# VH substitutions in an antibody Fv against Aeromonas excisionase

This site on Aeromonas excisionase posed a mixed chemical problem. Hydrophobic side chains and threonines, mostly on helices, lay beside a loop carrying acidic residues. A binder had to cover nonpolar surface while leaving polar groups with either water or a bonding partner.

The structures and verdicts below were all computed, and none came from a measured affinity. Residues are numbered sequentially along each chain, without an antibody numbering scheme.

Target sequence: MPDAIPLSTYLSTIEITDRDTINKRIQRGIWQLGVHIVNVDGVKERWVNIAEVTKWAMKNSSHAA

Starting Fv: VH: QVQLVQSGAEVKKPGASVKVSCKASGYTSDFRTIHWVRQAPGQGLEWMGRIGRFPFLLKYAPRLQDRVTMTRDTSTSTVYMELSSLRSEDTAVYYCARFSKKNYSSFAYWGQGTTVTVSS VL: DVVMTQSPLSLPVTLGQPASISCKSSQSLLDSKGKKRLNWFQQRPGQSPRRLIYEASNRASGVPDRFSGSGSGTDFTLKISRVEAEDVGVYYCMQKTPDSVTFGQGTRLEIK

Predicted complex (target, then binder):
Amino acid sequence: MPDAIPLSTYLSTIEITDRDTINKRIQRGIWQLGVHIVNVDGVKERWVNIAEVTKWAMKNSSHAA
Amino acid sequence: QVQLVQSGAEVKKPGASVKVSCKASGYTSDFRTIHWVRQAPGQGLEWMGRIGRFPFLLKYAPRLQDRVTMTRDTSTSTVYMELSSLRSEDTAVYYCARFSKKNYSSFAYWGQGTTVTVSS
Amino acid sequence: DVVMTQSPLSLPVTLGQPASISCKSSQSLLDSKGKKRLNWFQQRPGQSPRRLIYEASNRASGVPDRFSGSGSGTDFTLKISRVEAEDVGVYYCMQKTPDSVTFGQGTRLEIK
């Protein structure tokens, strides 16, 4: 299992195509740059940190809902 | 051509557990996210949760999170839904379902359903 | 959580007549790209649910053109232009977000 996947891969696997969902998570402080979303030097596309997103997703909707 | 084939009907006593399987068949090189939906007699559809390729795809409906466990066996393309501490209100038909790759907004494929009866 | 409310819950219809089913959501189902996250399913007696309409108005493959979907925001409608005997069953609306899937209560369509 890789440590991170491209944001486009993440969106495809959660079965949505709307990137604004992710932008809103960041704007609202639900996700943080450098934690859930990372930049890779020399690469334009943002990447999703699997471990951090899994930790966030495994919470019982108590914080995300 | 994807088919979802579920395990057979189960009769259980209150307090027991049930484990229902859902096997994807047909051409597939990639595991896809499987959702579980149940339907009590004469009632509507209730989403129970989902399980997929990555750990972050695992999600349980809040009403069931303390009693439901979903697991997968990639070698057989099979997912399992286990419901513990069964009550009479858990009597239902349990379906697995998945989206098509092209239509992410709706369940294109449904299993045949597994009847679980919880009675004393 | 998004609440999906259908009406009517029971719909007796004379063969050959139109039928209309309403679904209201507690939140807008319009995404930022203008897509509508509303789906319709048919469940015939004794069968698994079958997809009818996705994204509010698109018929799934194999669905007859007498079925149509419309609506925007929070108010959606499924129409059957001429009810046939094979249309007997329960109809559900559904929404999906990354975090939840919610169904309406269902509308039982019967032939009078």
């Amino acid at each position: 299992m890789p440590d991170a996947i491209p944001l486009s891969t993440y969106l495809s696997t959660i079965e949505i195509t709307d990137r604004d969902t992710i932008n809103k998570r960041i704007q609202r402080g639900i996700w943080q740059l450098g934690v859930h979303i990372v930049n890779v030097d020399g690469v334009k596309e943002r990447w999703v940190n699997i471990a951090e997103v899994t930790k966030w997703a495994m919470k019982n909707s108590s914080h995300a809902a | 051509q994807v088919q979802l084939v579920q395990s057979g009907a189960e009769v259980k006593k209150p307090g027991a557990s049930v484990k229902v399987s859902c096997k994807a068949s047909g051409y597939t090189s990639d595991f896809r996210t499987i959702h579980w939906v149940r339907q009590a007699p004469g009632q509507g559809l209730e989403w129970m949760g989902r399980i997929g390729r990555f750990p972050f795809l695992l999600k349980y409906a809040p009403r069931l999170q303390d009693r439901v466990t979903m697991t997968r066996d990639t070698s057989t393309s099979t997912v399992y839904m286990e419901l513990s501490s069964l009550r009479s209100e858990d009597t239902a038909v349990y379906y697995c379902a998945r989206f098509s790759k092209k239509n992410y907004s709706s369940f294109a494929y449904w299993g045949q359903g597994t009847t679980v009866t919880v009675s004393s | 959580d998004v609440v999906m409310t259908q009406s009517p819950l029971s719909l007796p219809v004379t063969l050959g007549q139109p039928a209309s089913i309403s679904c209201k959501s507690s939140q807008s189902l319009l995404d930022s790209k203008g897509k509508k996250r509303l789906n319709w399913f048919q469940q015939r007696p004794g069968q698994s649910p079958r997809r009818l309409i996705y994204e509010a108005s698109n018929r799934a493959s194999g669905v007859p053109d007498r079925f149509s979907g419309s609506g925007s925001g929070t108010d959606f409608t499924l129409k059957i232009s001429r009810v046939e005997a094979e249309d007997v069953g329960v109809y559900y609306c559904m929404q999906k977000t990354p975090d939840s899937v919610t169904f309406g209560q269902g509308t039982r369509l019967e032939i009078k």

## Candidate 1: VH p.Leu57Met

This change replaced a branched leucine in CDR-H2 with flexible methionine. The starting Fv had no reliably predicted placement on the target, so the leucine's contacts were unknown.

I'd call p.Leu57Met neutral for predicted binding. The placement remained uncertain, and exchanging similarly sized hydrophobic residues perhaps altered too little to matter. The starting Fv was retained.

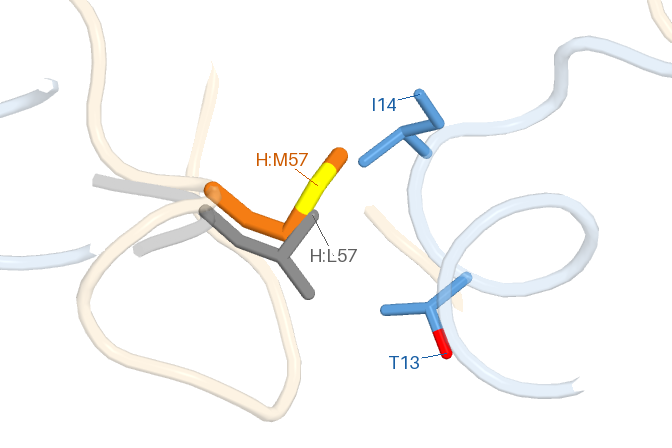
VH p.Leu57Met is shown with the old side chain in gray, the new one in orange, and target Thr13 and Ile14 in blue. Each close-up shows one of several predicted models, with close polar atoms joined by dashes; the text goes by what most predictions agree on, which may be fewer bonds.

## Candidate 2: VH p.Pro55Ser

Serine replaced a CDR-H2 proline, again in the starting Fv, where no contacts could be assigned.

Within this loop, p.Pro55Ser disfavored predicted binding. No dependable complex emerged to explain the result, although losing proline's backbone constraint may have loosened the loop. Proline stayed.

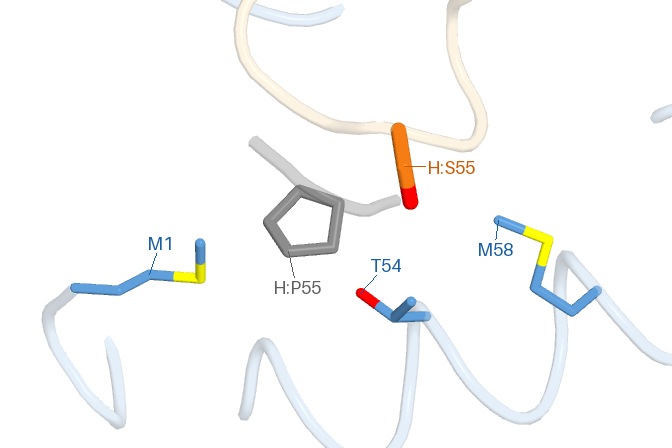
VH p.Pro55Ser is shown with target Met1, Thr54 and Met58.

## Candidate 3: VH p.Leu57Gly

This change removed the side chain of VH Leu57, whose partners in the starting Fv were unresolved.

There was reason to expect much stronger binding with p.Leu57Gly. The Fv now took a well-defined position, with the glycine grazing target Thr13 and Ile14. Since methionine had made no difference, I inferred that either larger residue crowded the approach to this helix, or that glycine allowed a backbone shape unfavorable to both. This became the best design so far.

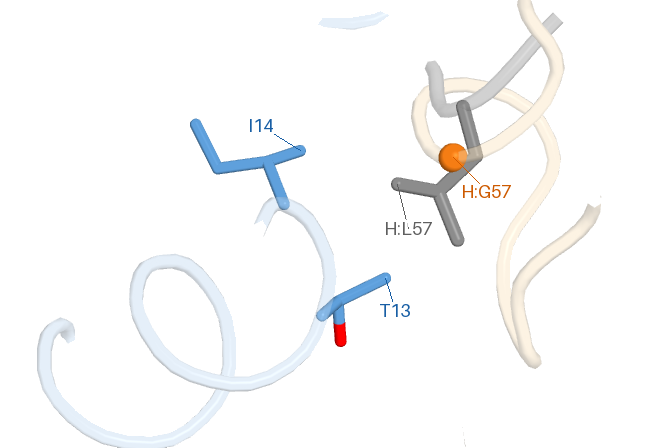
VH p.Leu57Gly is shown with target Thr13 and Ile14.

## Candidate 4: VH p.Phe56Ile

Isoleucine replaced the phenylalanine next to the new glycine. The ring had rested against target Ile5 on a strand and the helical residues Tyr10, Thr13, Ile14, Ile50, Val53 and Thr54.

I'd call p.Phe56Ile a loser for predicted binding, by a wide margin. The Fv could no longer be placed reliably. Isoleucine kept the hydrophobic character but probably lacked the reach and flat face needed to span this patch. The change was dropped.

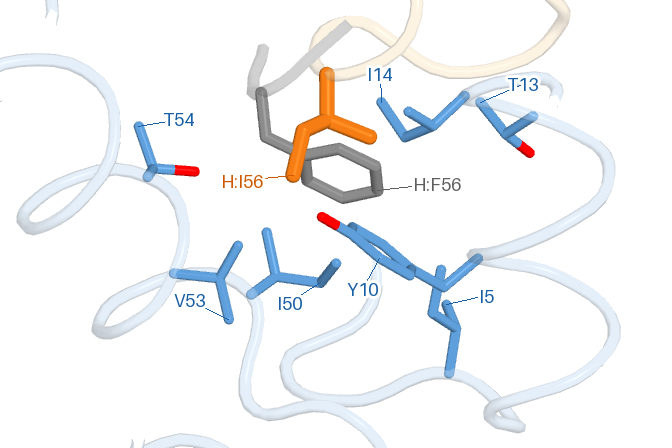
VH p.Phe56Ile is shown with target Ile5, Tyr10, Thr13, Ile14, Ile50, Val53 and Thr54.

## Candidate 5: VH p.Thr33Asn

Asparagine replaced a CDR-H1 threonine that had hydrogen-bonded to the backbone of target Thr13 and leaned against target Glu15.

At this part of the interface, p.Thr33Asn disfavored modelled binding. Asparagine kept both interactions and added a hydrogen bond to target Glu15, which also gained a salt bridge with VH Arg50. However, VL Lys96 lost its hydrogen bond to that glutamate's backbone, and VH Phe56 lost contact with target Thr54. The added polar interactions apparently failed to repay the disturbance, so threonine stayed.

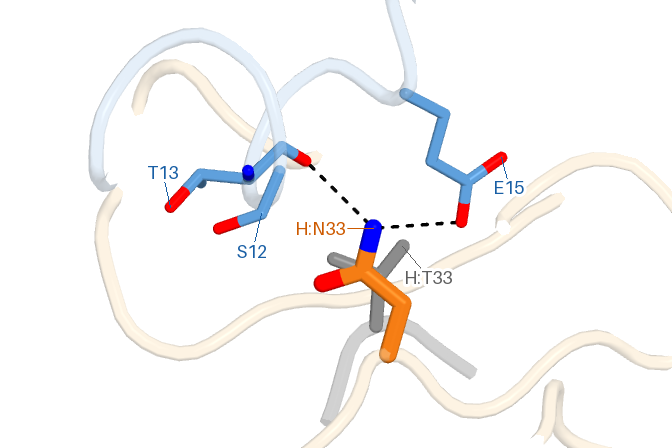
VH p.Thr33Asn is shown with target Ser12, Thr13 and Glu15.

## Candidate 6: VH p.Asp30Thr

Neutral, branched threonine replaced a CDR-H1 aspartate that had made no persistent contact with the target.

The prediction gave reason to expect much weaker binding with p.Asp30Thr. The arrangement of the complex became uncertain, and direct contacts did not explain why. Aspartate might have supported the loop's shape. It was retained.

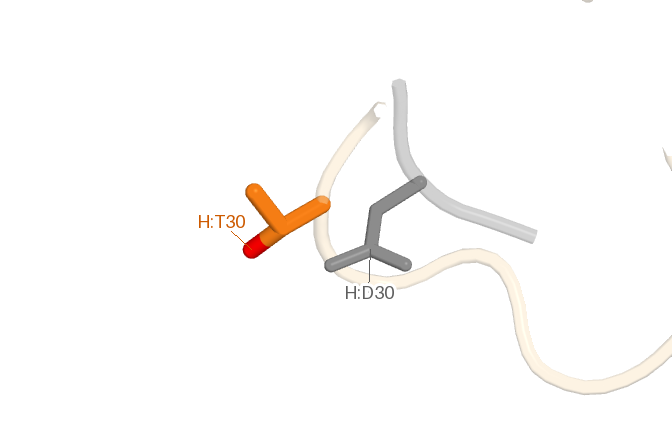
VH p.Asp30Thr is overlaid on the earlier design's pose, with no target residue close enough to draw.

## Candidate 7: VH p.Lys59Tyr

Tyrosine replaced a CDR-H2 lysine that had only brushed target Asn60 and Ser61, near the end of the target chain.

In this position, p.Lys59Tyr strongly disfavored predicted binding. No trustworthy placement remained from which to read new contacts. A rigid ring may have been hard to accommodate where lysine could bend away. The change was dropped.

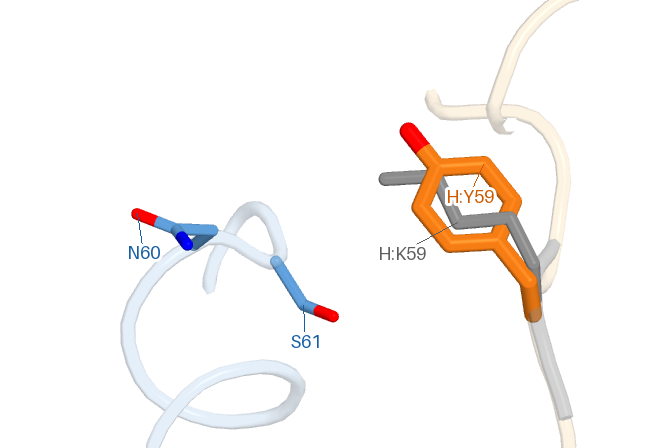
VH p.Lys59Tyr is overlaid on the earlier design's pose, with target Asn60 and Ser61.

## Candidate 8: VH p.Phe54Leu

Leucine replaced the other CDR-H2 phenylalanine, which had lain against target Met1, Ile5, Thr9 and Ile50.

There was reason to expect that p.Phe54Leu made binding far weaker. The Fv lost its well-defined position. As at VH position 56, hydrophobicity alone seemed insufficient, and a broad aromatic face probably covered these residues better. Leucine was not carried forward.

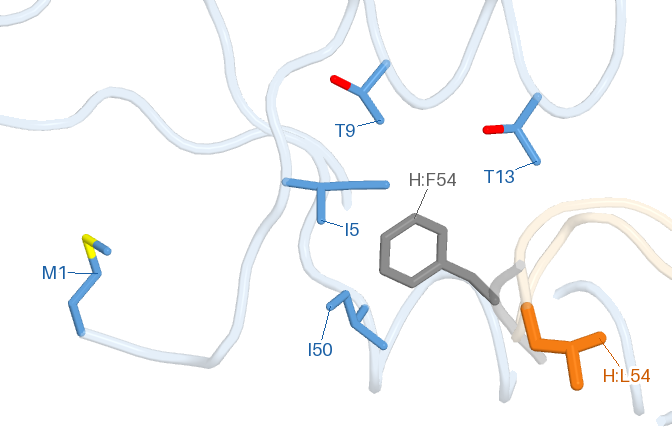
VH p.Phe54Leu is shown with target Met1, Ile5, Thr9, Thr13 and Ile50.

## Candidate 9: VH p.Phe56Asn

This change put a small polar amide where VH Phe56 had spanned the patch around target Tyr10, Ile14, Ile50 and Val53.

I'd call p.Phe56Asn a heavy loser for computed binding. The complex had no dependable geometry. Asparagine would likely have covered less surface and shed water without finding enough hydrogen-bond partners in return. Phenylalanine stayed.

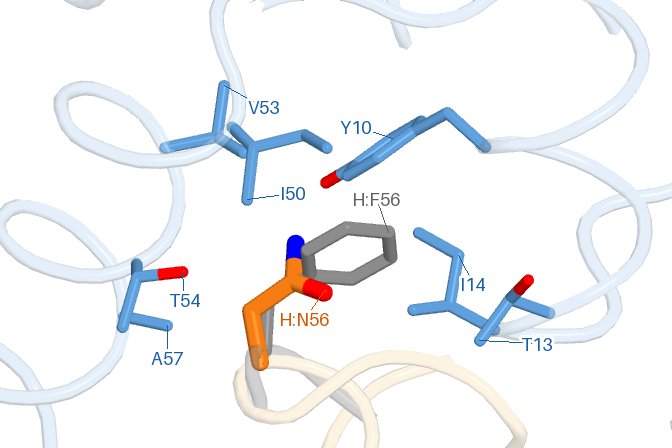
VH p.Phe56Asn is overlaid on the earlier design's pose, with target Tyr10, Thr13, Ile14, Ile50, Val53, Thr54 and Ala57.

## Candidate 10: VH p.Phe54Tyr

This change added a hydroxyl to the ring that had contacted target Met1, Ile5, Thr9 and Ile50.

Within CDR-H2, p.Phe54Tyr favored predicted binding. Tyrosine kept those partners and also reached target Thr13. Unlike leucine, it preserved the aromatic face, and its polar tip may have suited a surface bordered by threonines. This candidate, carrying VH Tyr54 and Gly57, became the best design so far.

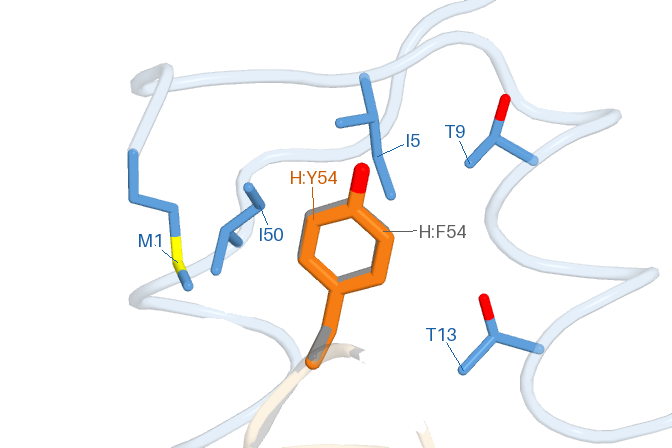
VH p.Phe54Tyr is shown with target Met1, Ile5, Thr9, Thr13 and Ile50.

## Candidate 11: VH p.Phe56Ile alongside VH Tyr54

Isoleucine again replaced VH Phe56, now with tyrosine nearby. The phenylalanine had still covered target Ile5 and the same helical residues, including Tyr10 and Val53.

I'd again call p.Phe56Ile a loser for predicted binding, and by a large margin. The placement became unreliable, suggesting that VH Tyr54 could not compensate for the missing ring. The best design so far was unchanged.

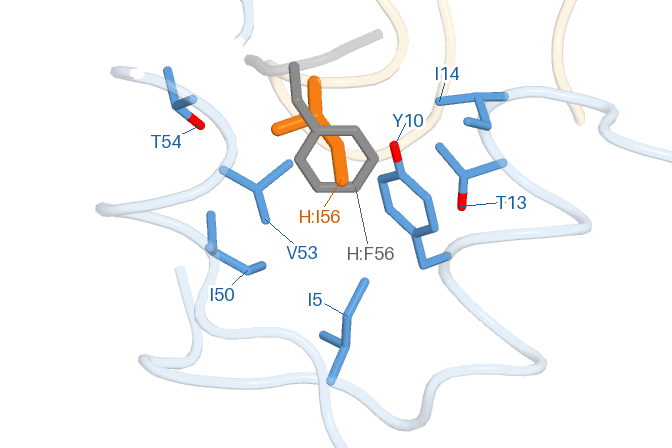
VH p.Phe56Ile is shown with target Ile5, Tyr10, Thr13, Ile14, Ile50, Val53 and Thr54.

## Candidate 12: VH p.Lys59Ser

Small, uncharged serine replaced VH Lys59, which had made glancing contact with target Asn60, Ser61 and Ser62.

There was reason to expect neither stronger nor weaker binding with p.Lys59Ser. Serine found no consistent target partner, and VH His35 stopped resting against target Glu15. Lysine's charge therefore seemed dispensable, which pointed to bulk or shape as tyrosine's earlier problem. With no clear gain, lysine was retained.

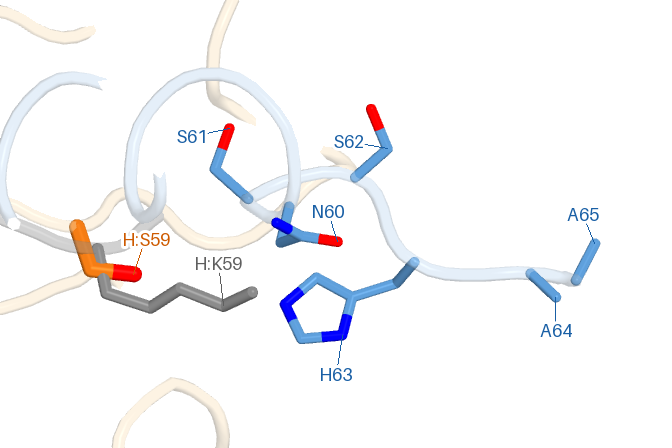
VH p.Lys59Ser is shown with the target segment from Asn60 to Ala65.

## Candidate 13: VH p.Phe56Val

Compact, branched valine replaced the ring that had bridged target Ile5, Tyr10, Thr13, Ile14, Ile50, Val53 and Thr54.

On this patch, p.Phe56Val strongly disfavored modelled binding. Valine reached only target Tyr10, Ile50 and Val53. Its neighbors' contacts shifted too: VH Tyr54 lost target Thr13 and Ile50 but gained target Pro2, while VH Pro55 picked up target Ile50. The loop appeared to settle around an underfilled space, consistent with the isoleucine and asparagine results. Phenylalanine stayed.

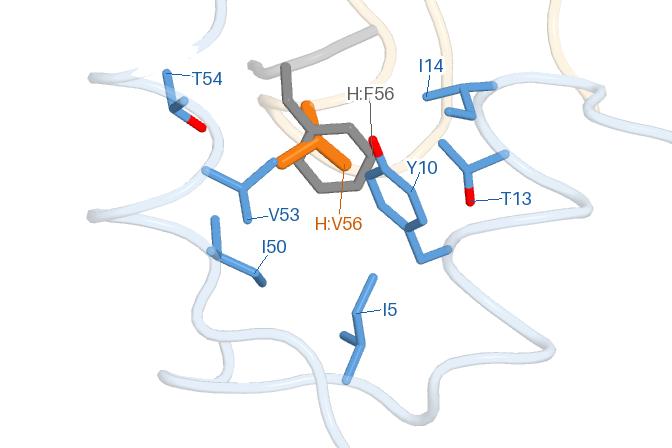
VH p.Phe56Val is shown with target Ile5, Tyr10, Thr13, Ile14, Ile50, Val53 and Thr54.

## Candidate 14: VH p.Phe99Val

Valine replaced a CDR-H3 phenylalanine that had pressed against Glu15 in the target's acidic loop.

I'd call p.Phe99Val a winner for predicted binding. Valine kept that contact, and the backbone of VH Phe56 gained a hydrogen bond to target Thr54. Packing was lost between VH Tyr54 and target Thr13, VL Asp31 and target Asp18, and VL Ser32 and target Asp20. A large ring may have offered little beside a glutamate, and trimming it perhaps let the Fv seat more favorably. This became the best design so far.

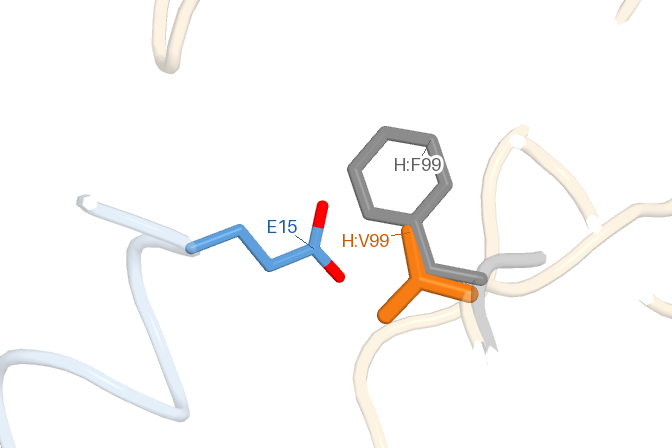
VH p.Phe99Val is shown with target Glu15.

## Candidate 15: VH p.Arg50Met

Uncharged methionine replaced a CDR-H2 arginine that had only skimmed target Ile14.

There was reason to expect that p.Arg50Met weakened binding. Methionine lightly touched target Thr13 and Ile14, while VH Pro55 lost contact with target Met1 and the backbone of VL Ser32 lost its hydrogen bond to target Asp18. Arginine may have complemented the acidic loop from a distance or supported neighboring binder residues. It was retained.

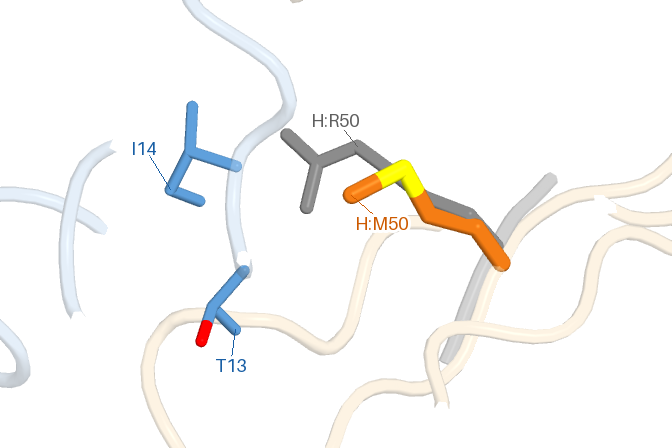
VH p.Arg50Met is shown with target Thr13 and Ile14.

## VH p.Phe54Tyr, p.Leu57Gly and p.Phe99Val together

Candidate 14, carrying these three changes, was the best design overall. It ranked far above the starting Fv, and its interface was predicted with confidence.

Final Fv: VH: QVQLVQSGAEVKKPGASVKVSCKASGYTSDFRTIHWVRQAPGQGLEWMGRIGRYPFGLKYAPRLQDRVTMTRDTSTSTVYMELSSLRSEDTAVYYCARVSKKNYSSFAYWGQGTTVTVSS VL: DVVMTQSPLSLPVTLGQPASISCKSSQSLLDSKGKKRLNWFQQRPGQSPRRLIYEASNRASGVPDRFSGSGSGTDFTLKISRVEAEDVGVYYCMQKTPDSVTFGQGTRLEIK

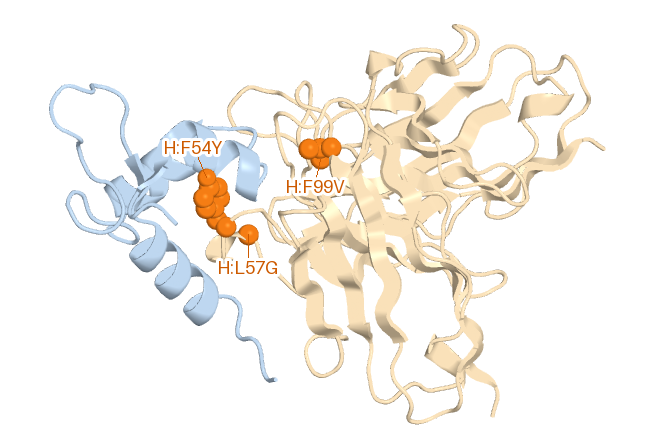
The whole final complex is shown with the target in pale blue, the binder in pale orange, and the side chains that differ from the start as orange spheres.

## What the predictions favored at this site

On the hydrophobic patch, the predictions favored a pair of aromatic rings in CDR-H2. VH Phe56 spanned the surface around target Tyr10, Ile14, Ile50 and Val53. At VH position 54, tyrosine did better than phenylalanine against target Met1, Ile5, Thr9 and Ile50. VH Pro55 and Gly57 probably supplied the loop shape and clearance that presented those rings.

Around target Glu15, the favored arrangement combined modest bulk with polar partners. VH Val99 and Thr33 lay against the glutamate, with the threonine also hydrogen-bonding to the backbone of target Thr13. VH His35 gave the glutamate a hydrogen bond, and VL Lys96 gave it a salt bridge. Nearby, VH Tyr104 covered target Ser12, Glu15 and Thr17, VL Pro98 met target Ile14 and Ile16, and VL Ser32 and Lys33 engaged target Asp18, although VL Asp31 put a like charge close to it. VH His35, VH Tyr104 and the VL residues were never varied, so their roles rested on modelled contacts alone.

The predictions argued against smaller, nonaromatic residues at VH positions 54 and 56, leucine or methionine at 57, and asparagine at 33 despite its extra hydrogen bond. VH position 59, where lysine hydrogen-bonded to target Ser61 in the final model, tolerated serine but not tyrosine. The predictions also favored keeping VH Asp30 and Arg50, even though they made little or no direct contact with the target.